An exposed tryptophan, set in a strand that a binder can pair with, marks this site on an SH3-like domain-containing protein from Pseudomonadota. All structures and outcomes here came from computation, so experiments might show different effects on binding.

Target sequence: MILGWAFAAGAPMAWGQEASIEEQAEGGDAKAMAKAPKTRDETPRDPSKGAVTGLPIPRYVSLKGTEGNARRGPGLTHRIDWVFTREGMPLKITAEYEHWRRVEDADGAGGWIHYMLLSGVRSVLVTKDMAEAHSAPDEGSEVLFQNELNVVGRLVQCVPDWCRIMVEGEKGWLPKADLWGVKPDEIFP

Starting minibinder, 66 residues: MDRIRPEDGNYFPLIAADDDDDPKNQKFRIVLRIYDRDEGKIYWKRLPEIYDTLEEALKAVKKYQR

Computed backbone of the complex, before any changes:
């Protein structure tokens, strides 16, 4: 059955896109619904790996597009608790279930978001007001520009204590201590 | 290198579900992450307007985005 297009009048664009994306993904799973229910005999799994992807948990991703609903549970029937509204904002994935990812922002706001609304393109949030971006990963190097607190930048490179980011076409090195969206010891790429 | 003007909207917007709701008809508020320069601290402010639909909240939140 392919005709699951049923949008309520006044449904937001984010909800309509989300429902359409989930329907397409579930269509690929329709075959499995004909099978008997699986026994719930779960072996312990590595909690540092995503239950669906096998990728590291936690890990950082970014919001794809201009908004994403963060729901109380992994499915369209769960209420929305938050809506992220900053394109490209960094998010931390903490759990996986089917086509859903549990994420949180720098302040712990979050919930379950559809995986198609996330991008592997890395970004960071500046967490120090007037954070200095340097020409090299060294406190003594030239300051190229300053960043307001709450600026989102694209992640370009990380070394042990510094990351290079791009903000409005300008690149510079900041201490990891001035950023959210990278692990403390992360080397990137 | 151009100066950044901290007083010109040093805030980061989100939308939150409103606490007072019919579970089948959620309402929404804008929430701002604001840097208070006088205290050097970040705080959250729930704006007082309640939006009956997410579409209305999304339209309204754009004035806080850069």
């Amino acid at each position: 059955m392919i005709l699951g297009w049923a949008f309520a009048a006044g449904a937001p664009m984010a909800w309509g896109q989300e429902a359409s994306i989930e329907e397409q993904a579930e269509g690929g799973d329709a075959k499995a619904m004909a099978k008997a229910p699986k026994t719930r005999d779960e072996t312990p799994r590595d909690p540092s790996k995503g239950a669906v992807t096998g990728l590291p948990i936690p890990r950082y991703v970014s919001l794809k597009g201009t908004e994403g609903n963060a729901r109380r549970g992994p499915g369209l029937t769960h209420r929305i608790d938050w809506v992220f509204t900053r394109e490209g904002m960094p998010l931390k994935i903490t759990a996986e279930y089917e086509h859903w990812r549990r994420v949180e922002d720098a302040d712990g706001a979050g919930g379950w978001i559809h995986y198609m609304l996330l991008s592997g393109v890395r970004s960071v949030l500046v967490t120090k007001d007037m954070a200095e971006a340097h020409s090299a990963p060294d406190e003594g190097s030239e300051v190229l520009f300053q960043n307001e607190l709450n600026v989102v930048g694209r992640l370009v490179q990380c070394v042990p204590d510094w990351c290079r980011i791009m903000v409005e076409g300008e690149k510079g090195w900041l201490p990891k201590a001035d950023l959210w969206g990278v692990k403390p010891d992360e080397i990137f790429p | 290198m151009d100066r950044i003007r901290p007083e010109d909207g040093n805030y980061f917007p989100l939308i939150a579900a409103d606490d007072d709701d019919d579970p089948k008809n959620q309402k929404f508020r804008i929430v701002l992450r604001i840097y208070d320069r006088d205290e050097g601290k970040i705080y959250w402010k729930r704006l007082p307007e309640i939006y009956d639909t997410l579409e209305e909240a999304l339209k309204a939140v754009k004035k806080y985005q850069r």

That tryptophan is the target's W82. In the starting model, the binder's first strand ran alongside it, making backbone hydrogen bonds to target D81, V83 and T85, while its second and third strands reached target D107, L149 and N150. Every swap below was made in the binder, on the best design so far.

The first variant combined F to L at position 12, I to W at position 42 and L to K at position 58. F12 had rested against target R86, M89, L125 and N150, I42 against target L149, and L58 against target E67. It ranked far lower and could not be placed reliably on the target. Three nonpolar contacts changed together, so the cause is unclear.

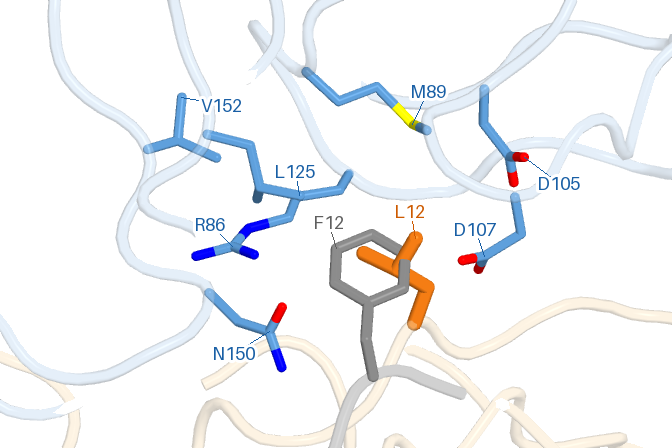
F to L at position 12 near target R86, M89, L125 and N150, with the old side chain gray, the new one orange and target residues blue. These views use one predicted model apiece and draw its polar contacts as dashes; the text follows the consensus of the predictions, so the two can differ.

Next came I to K at position 4, R to I at position 37 and E to K at position 55. I4 had leaned on target N147, while R37 grazed target D129 and E55 grazed target G10 and P12. The set was predicted to be harmful, and its binding mode was uncertain. These few contacts do not explain why.

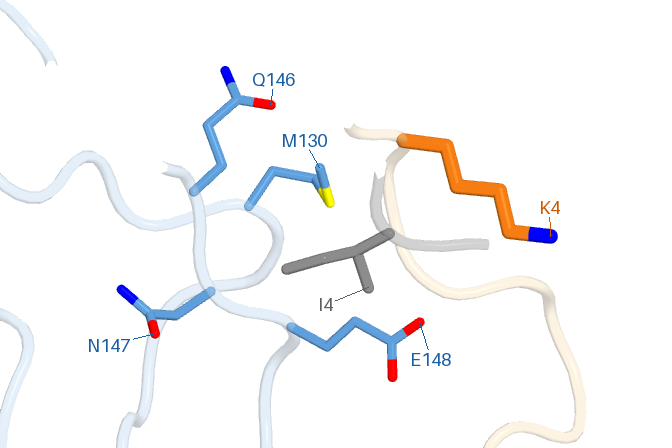
I to K at position 4, overlaid on the earlier pose, near target N147 and E148.

Another variant joined D to S at position 21, R to K at position 33 and E to D at position 55. D21 had formed a salt bridge with target R79. R33 had formed one with target D107 and hydrogen-bonded to target N150, while E55 was peripheral. The variant underperformed in silico, with no dependable placement. Serine lacks aspartate's charge, and lysine lacks arginine's spread of hydrogen-bond donors, so either might have contributed.

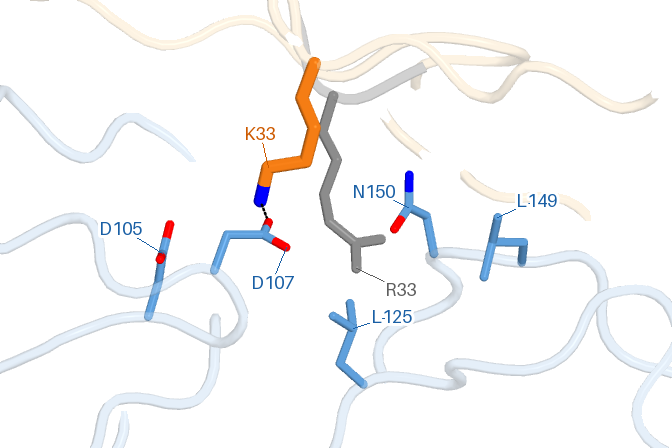
R to K at position 33, near target D107 and N150.

I to M at position 4 was tried with Y to F at position 11 and Q to R at position 26. I4 had met target N147, Y11 had brushed target N150, and Q26 had lain against target R79 and I80, hydrogen-bonding to the latter's backbone. This ranked lower and left the pose in doubt. An arginine beside target R79 could be repelled, though that swap was not isolated.

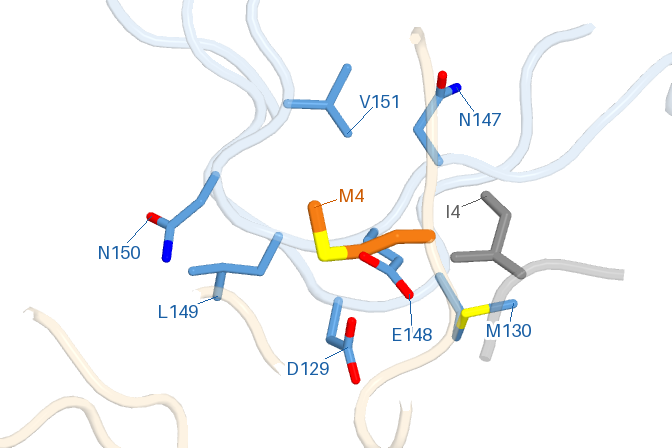
I to M at position 4, overlaid on the earlier pose, near target N147 and E148.

I to T at position 15 changed a residue that paired with the backbone of target V83 and nestled against target V83 and T85. The prediction was severe harm, with no reliable complex. Threonine keeps the branching but is smaller and more polar, suggesting that nonpolar cover matters here.

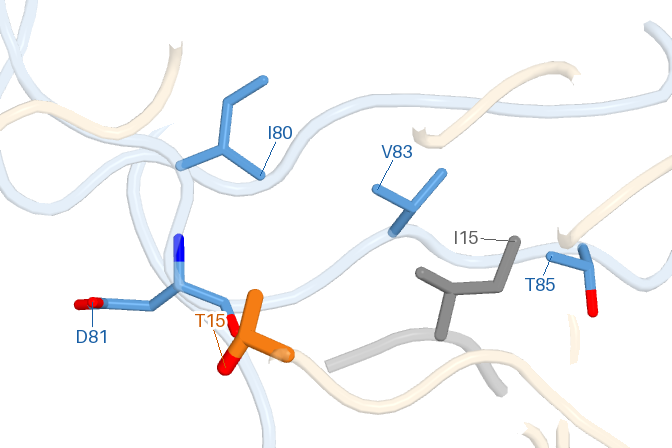
I to T at position 15, overlaid on the earlier pose, near target V83 and T85.

The next variant brought F to Y at position 12, A to G at position 16 and Q to K at position 65. F12 had occupied the patch around target M89, A16 had touched target W82, and Q65 had hydrogen-bonded to the backbone of target T85. It ranked far higher and became the best design so far. In a shifted pose, Y12 lay against target N150, G16 only skimmed target D81 and W82, and K65 kept the hydrogen bond while also resting on target T85. Glycine may have let the strand settle differently, but no single swap can be credited.

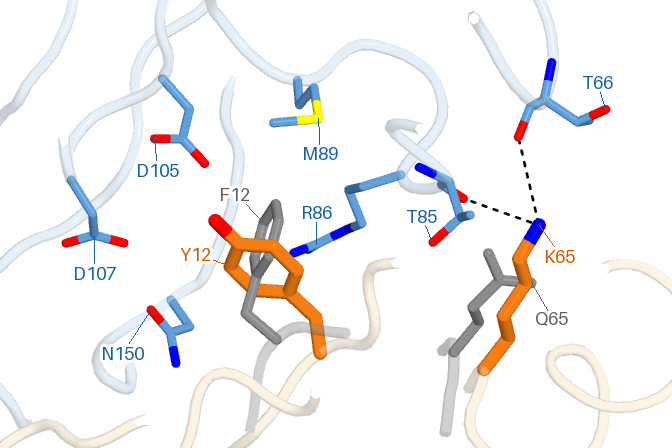
F to Y at position 12 and Q to K at position 65, near target T66, T85, R86 and N150.

On this new background, I to S at position 15 altered the contact with target V83 and T85. It underperformed badly in silico, and its placement was unresolved. Serine offers even less nonpolar surface than threonine, which fits the same explanation.

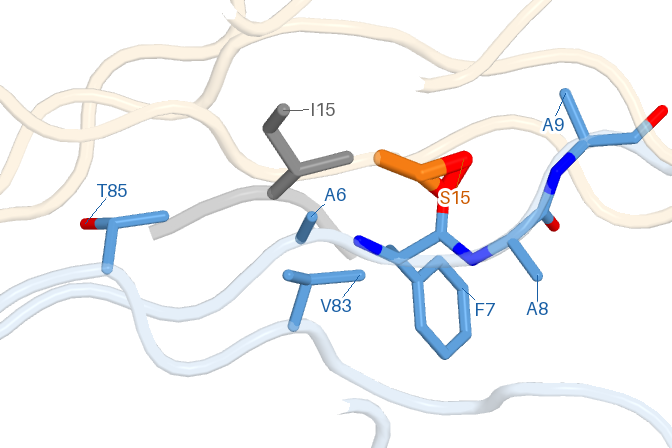
I to S at position 15, near target V83 and T85.

Q to W at position 26 replaced the glutamine that lay along target R79 and I80 and bonded to the latter's backbone. The ranking fell steeply, and no trustworthy pose emerged. A rigid indole probably could not reproduce the slim amide's fit.

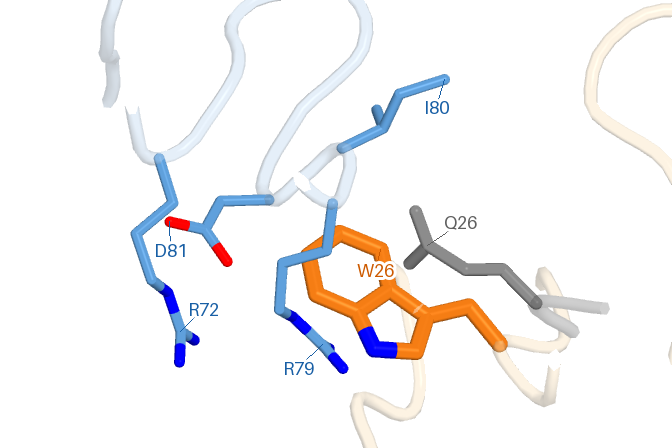
Q to W at position 26, overlaid on the earlier pose, near target R79 and I80.

L to M at position 14, D to G at position 19 and I to Y at position 42 came together. L14 had sat against target W82 and F84, and I42 against target L149, while D19 had no lasting partner. The combination was predicted to be harmless but no better, and was not kept. M14 retained both aromatic contacts, G19 grazed target R79, and Y42 hydrogen-bonded to target N150. Binder D20 gained a backbone hydrogen bond to target R79, which binder Q26 stopped touching. Gains and losses may have cancelled.

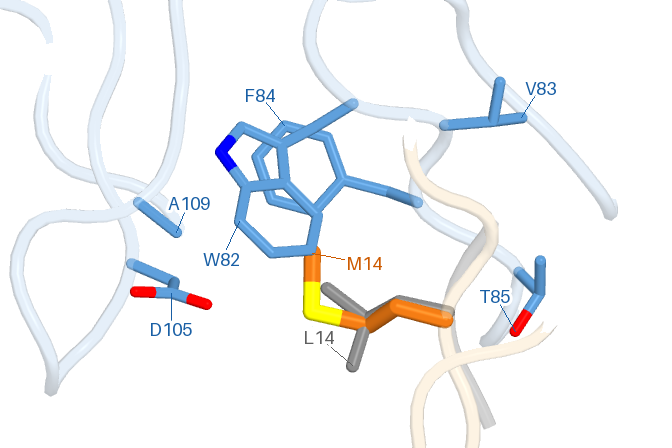
L to M at position 14, near target W82 and F84.

I to M at position 15 put a different side chain over target V83 and T85. This ranked far lower, without a credible pose. Since methionine is also nonpolar, the three swaps here suggest a need for both isoleucine's hydrophobicity and its branched, strand-favoring shape.

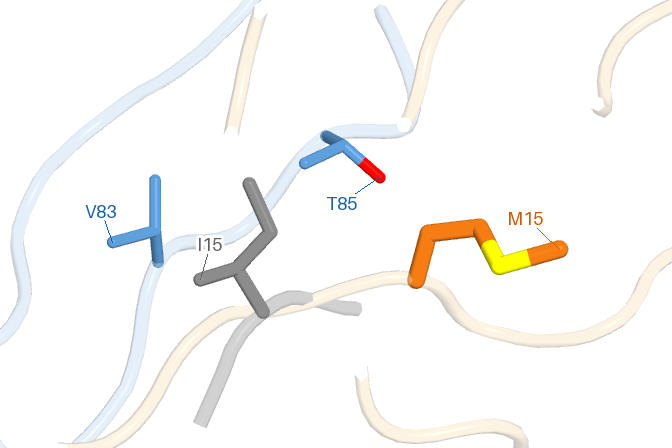
I to M at position 15, overlaid on the earlier pose, near target V83 and T85.

A further variant carried Q to L at position 26, F to L at position 28 and E to R at position 55. Q26 and F28 had both contacted target I80, while E55 had no regular partner. It was predicted to be very harmful and could not be positioned with confidence. Leucine cannot make glutamine's side-chain hydrogen bond and is smaller than phenylalanine, so the hold on target I80 may have suffered.

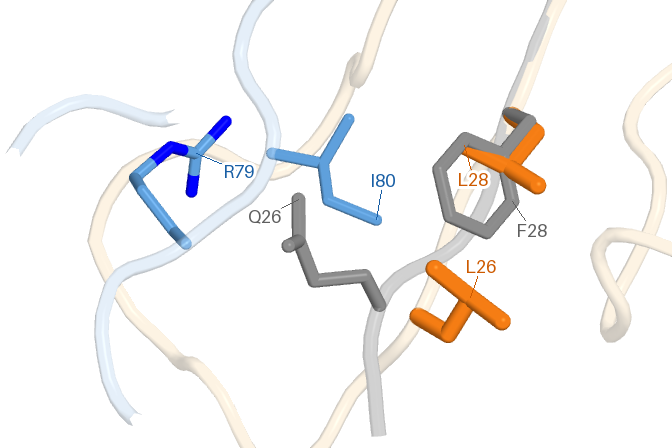
Q to L at position 26 and F to L at position 28, overlaid on the earlier pose, near target R79 and I80.

R to E at position 33 accompanied R to P at position 37 and L to M at position 54. The arginines had formed salt bridges with target D107 and D129, respectively, and L54 had lightly touched target N69, I80 and V83. The variant underperformed by a wide margin in silico, with an uncertain pose. Losing both bridges and placing an acid near target D107 is a plausible cause, though the effects cannot be separated.

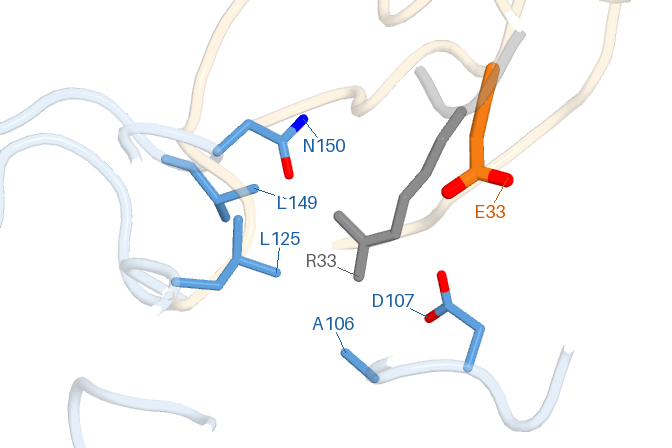
R to E at position 33, overlaid on the earlier pose, near target D107 and N150.

D to G at position 19 was then tried alone, at a loop residue with no persistent target contact. It greatly outperformed the best design so far in silico and took its place. G19 had no steady partner either, but binder D20 again gained the backbone hydrogen bond to target R79. Glycine's flexibility probably helped the loop reach it. In hindsight, the swaps at positions 14 and 42 seem, between them, to have masked this benefit.

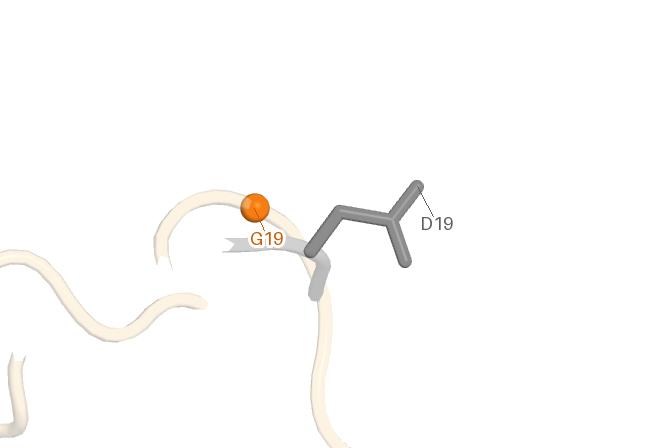
D to G at position 19, with no target residue close enough to be drawn.

D to W at position 20 changed the residue making that bond to target R79. It ranked far lower. The pose moved, and W20 only brushed the arginine. Although the lost bond came from the backbone, a bulky, uncharged side chain may have disturbed the loop shape it required.

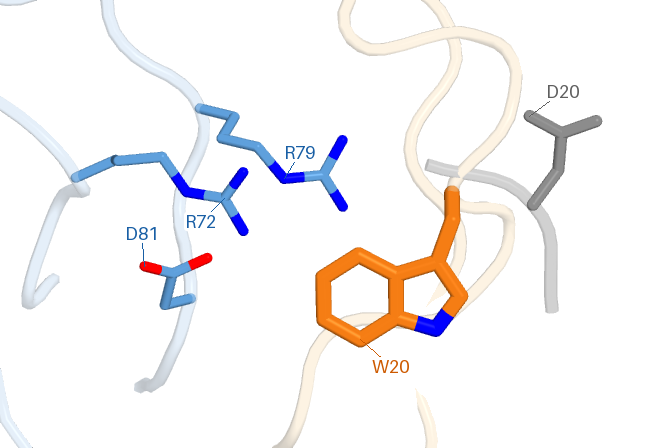
D to W at position 20, near target R72, R79 and D81.

W to E at position 44 replaced a ring that lay against target W82 and D107 and hydrogen-bonded to the latter. Substantial harm was predicted. E44 scarcely reached target W82, and although binder R33 gained a salt bridge to target D105, binder R33 and N10 lost hydrogen bonds to target N150. Trading an aromatic donor for an acid beside target aspartates likely unsettled the wider network.

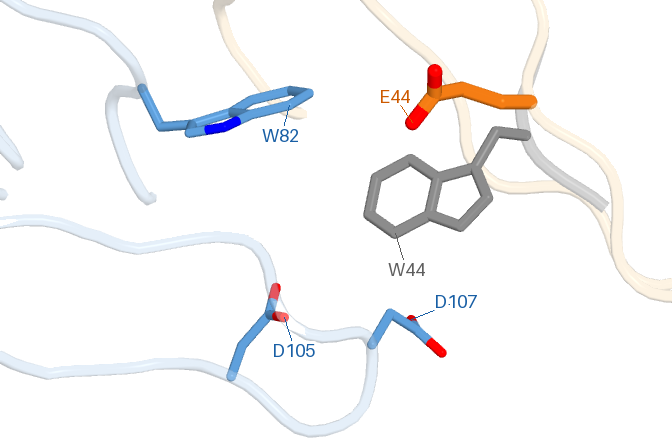
W to E at position 44, near target W82, D105 and D107.

I to F at position 42, L to I at position 54 and L to Y at position 58 altered residues resting on target L149, V83 and E67, respectively. Together they ranked much lower. F42 added contact with target N150 and Y58 hydrogen-bonded to target N69, but I54 drew away from target V83. The pose shifted, costing binder N10 its hydrogen bonds to target L149 and N150, and binder Y35 its contact with target D129. The larger rings may have displaced the binder.

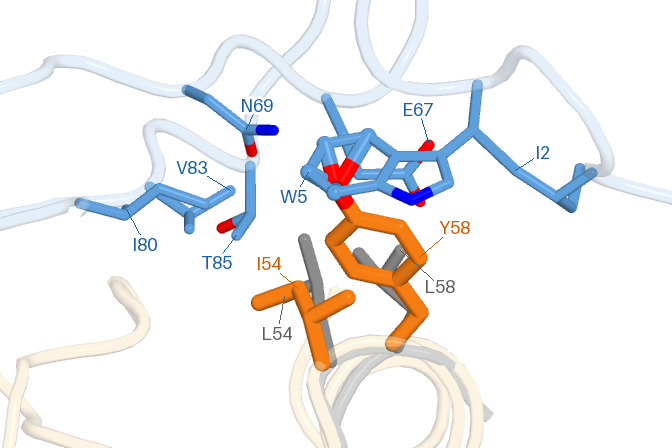
L to Y at position 58 and L to I at position 54, near target E67, N69 and V83.

N to Y at position 10 replaced an asparagine that touched target E148 and hydrogen-bonded to target N150 and the backbone of target L149. In silico, it underperformed heavily. Y10 found no stable partner, the pose changed, and binder Y12, R33 and W44 lost interactions with target N150 or D107. Binder M1 gained contacts around target F145, apparently too little to compensate. The small amide probably anchored this edge.

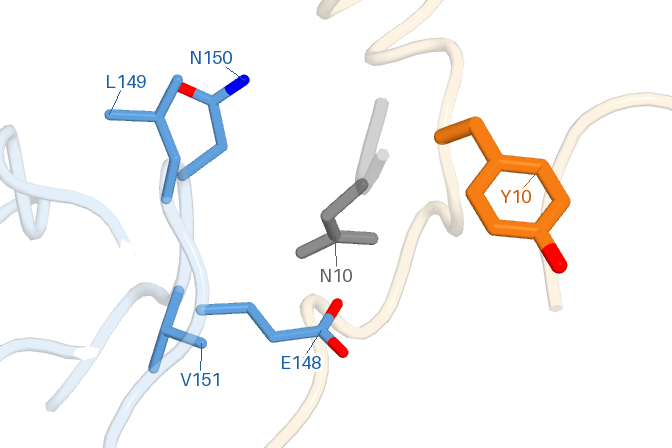
N to Y at position 10, near target E148, L149 and N150.

The best design overall carried F to Y at position 12, A to G at position 16, D to G at position 19 and Q to K at position 65. It ranked far above the start, with a confidently modelled interface.

Final sequence: MDRIRPEDGNYYPLIGADGDDDPKNQKFRIVLRIYDRDEGKIYWKRLPEIYDTLEEALKAVKKYKR

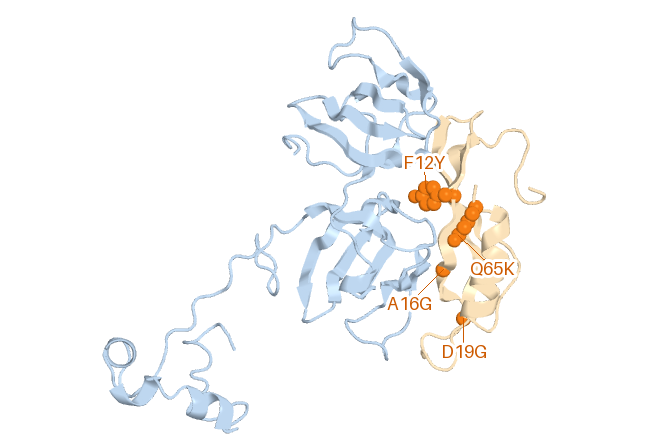
The final complex, with the target pale blue, the binder pale orange and side chains that differ from the start as orange spheres.

For this target, the predictions favor a strand paired with target D81 to T85, with a branched, nonpolar isoleucine at binder position 15 and a nonpolar side chain at 14 against target W82 and F84. Single swaps also support tryptophan at 44 against target W82 and D107, and small amides at 10 and 26 to bond with the backbones of target L149 and I80. Glycine at 19 and aspartate at 20 suit the loop beside target R79. Binder Y12, G16 and K65 are supported only as a group, and the arginines at 33 and 37, facing target D107 and D129, only by combined swaps. The models disfavor polar or unbranched residues at 15, bulky rings at 10, 20 and 26, acids facing target D107, and new contacts that come at the cost of the hydrogen bonds around target N150.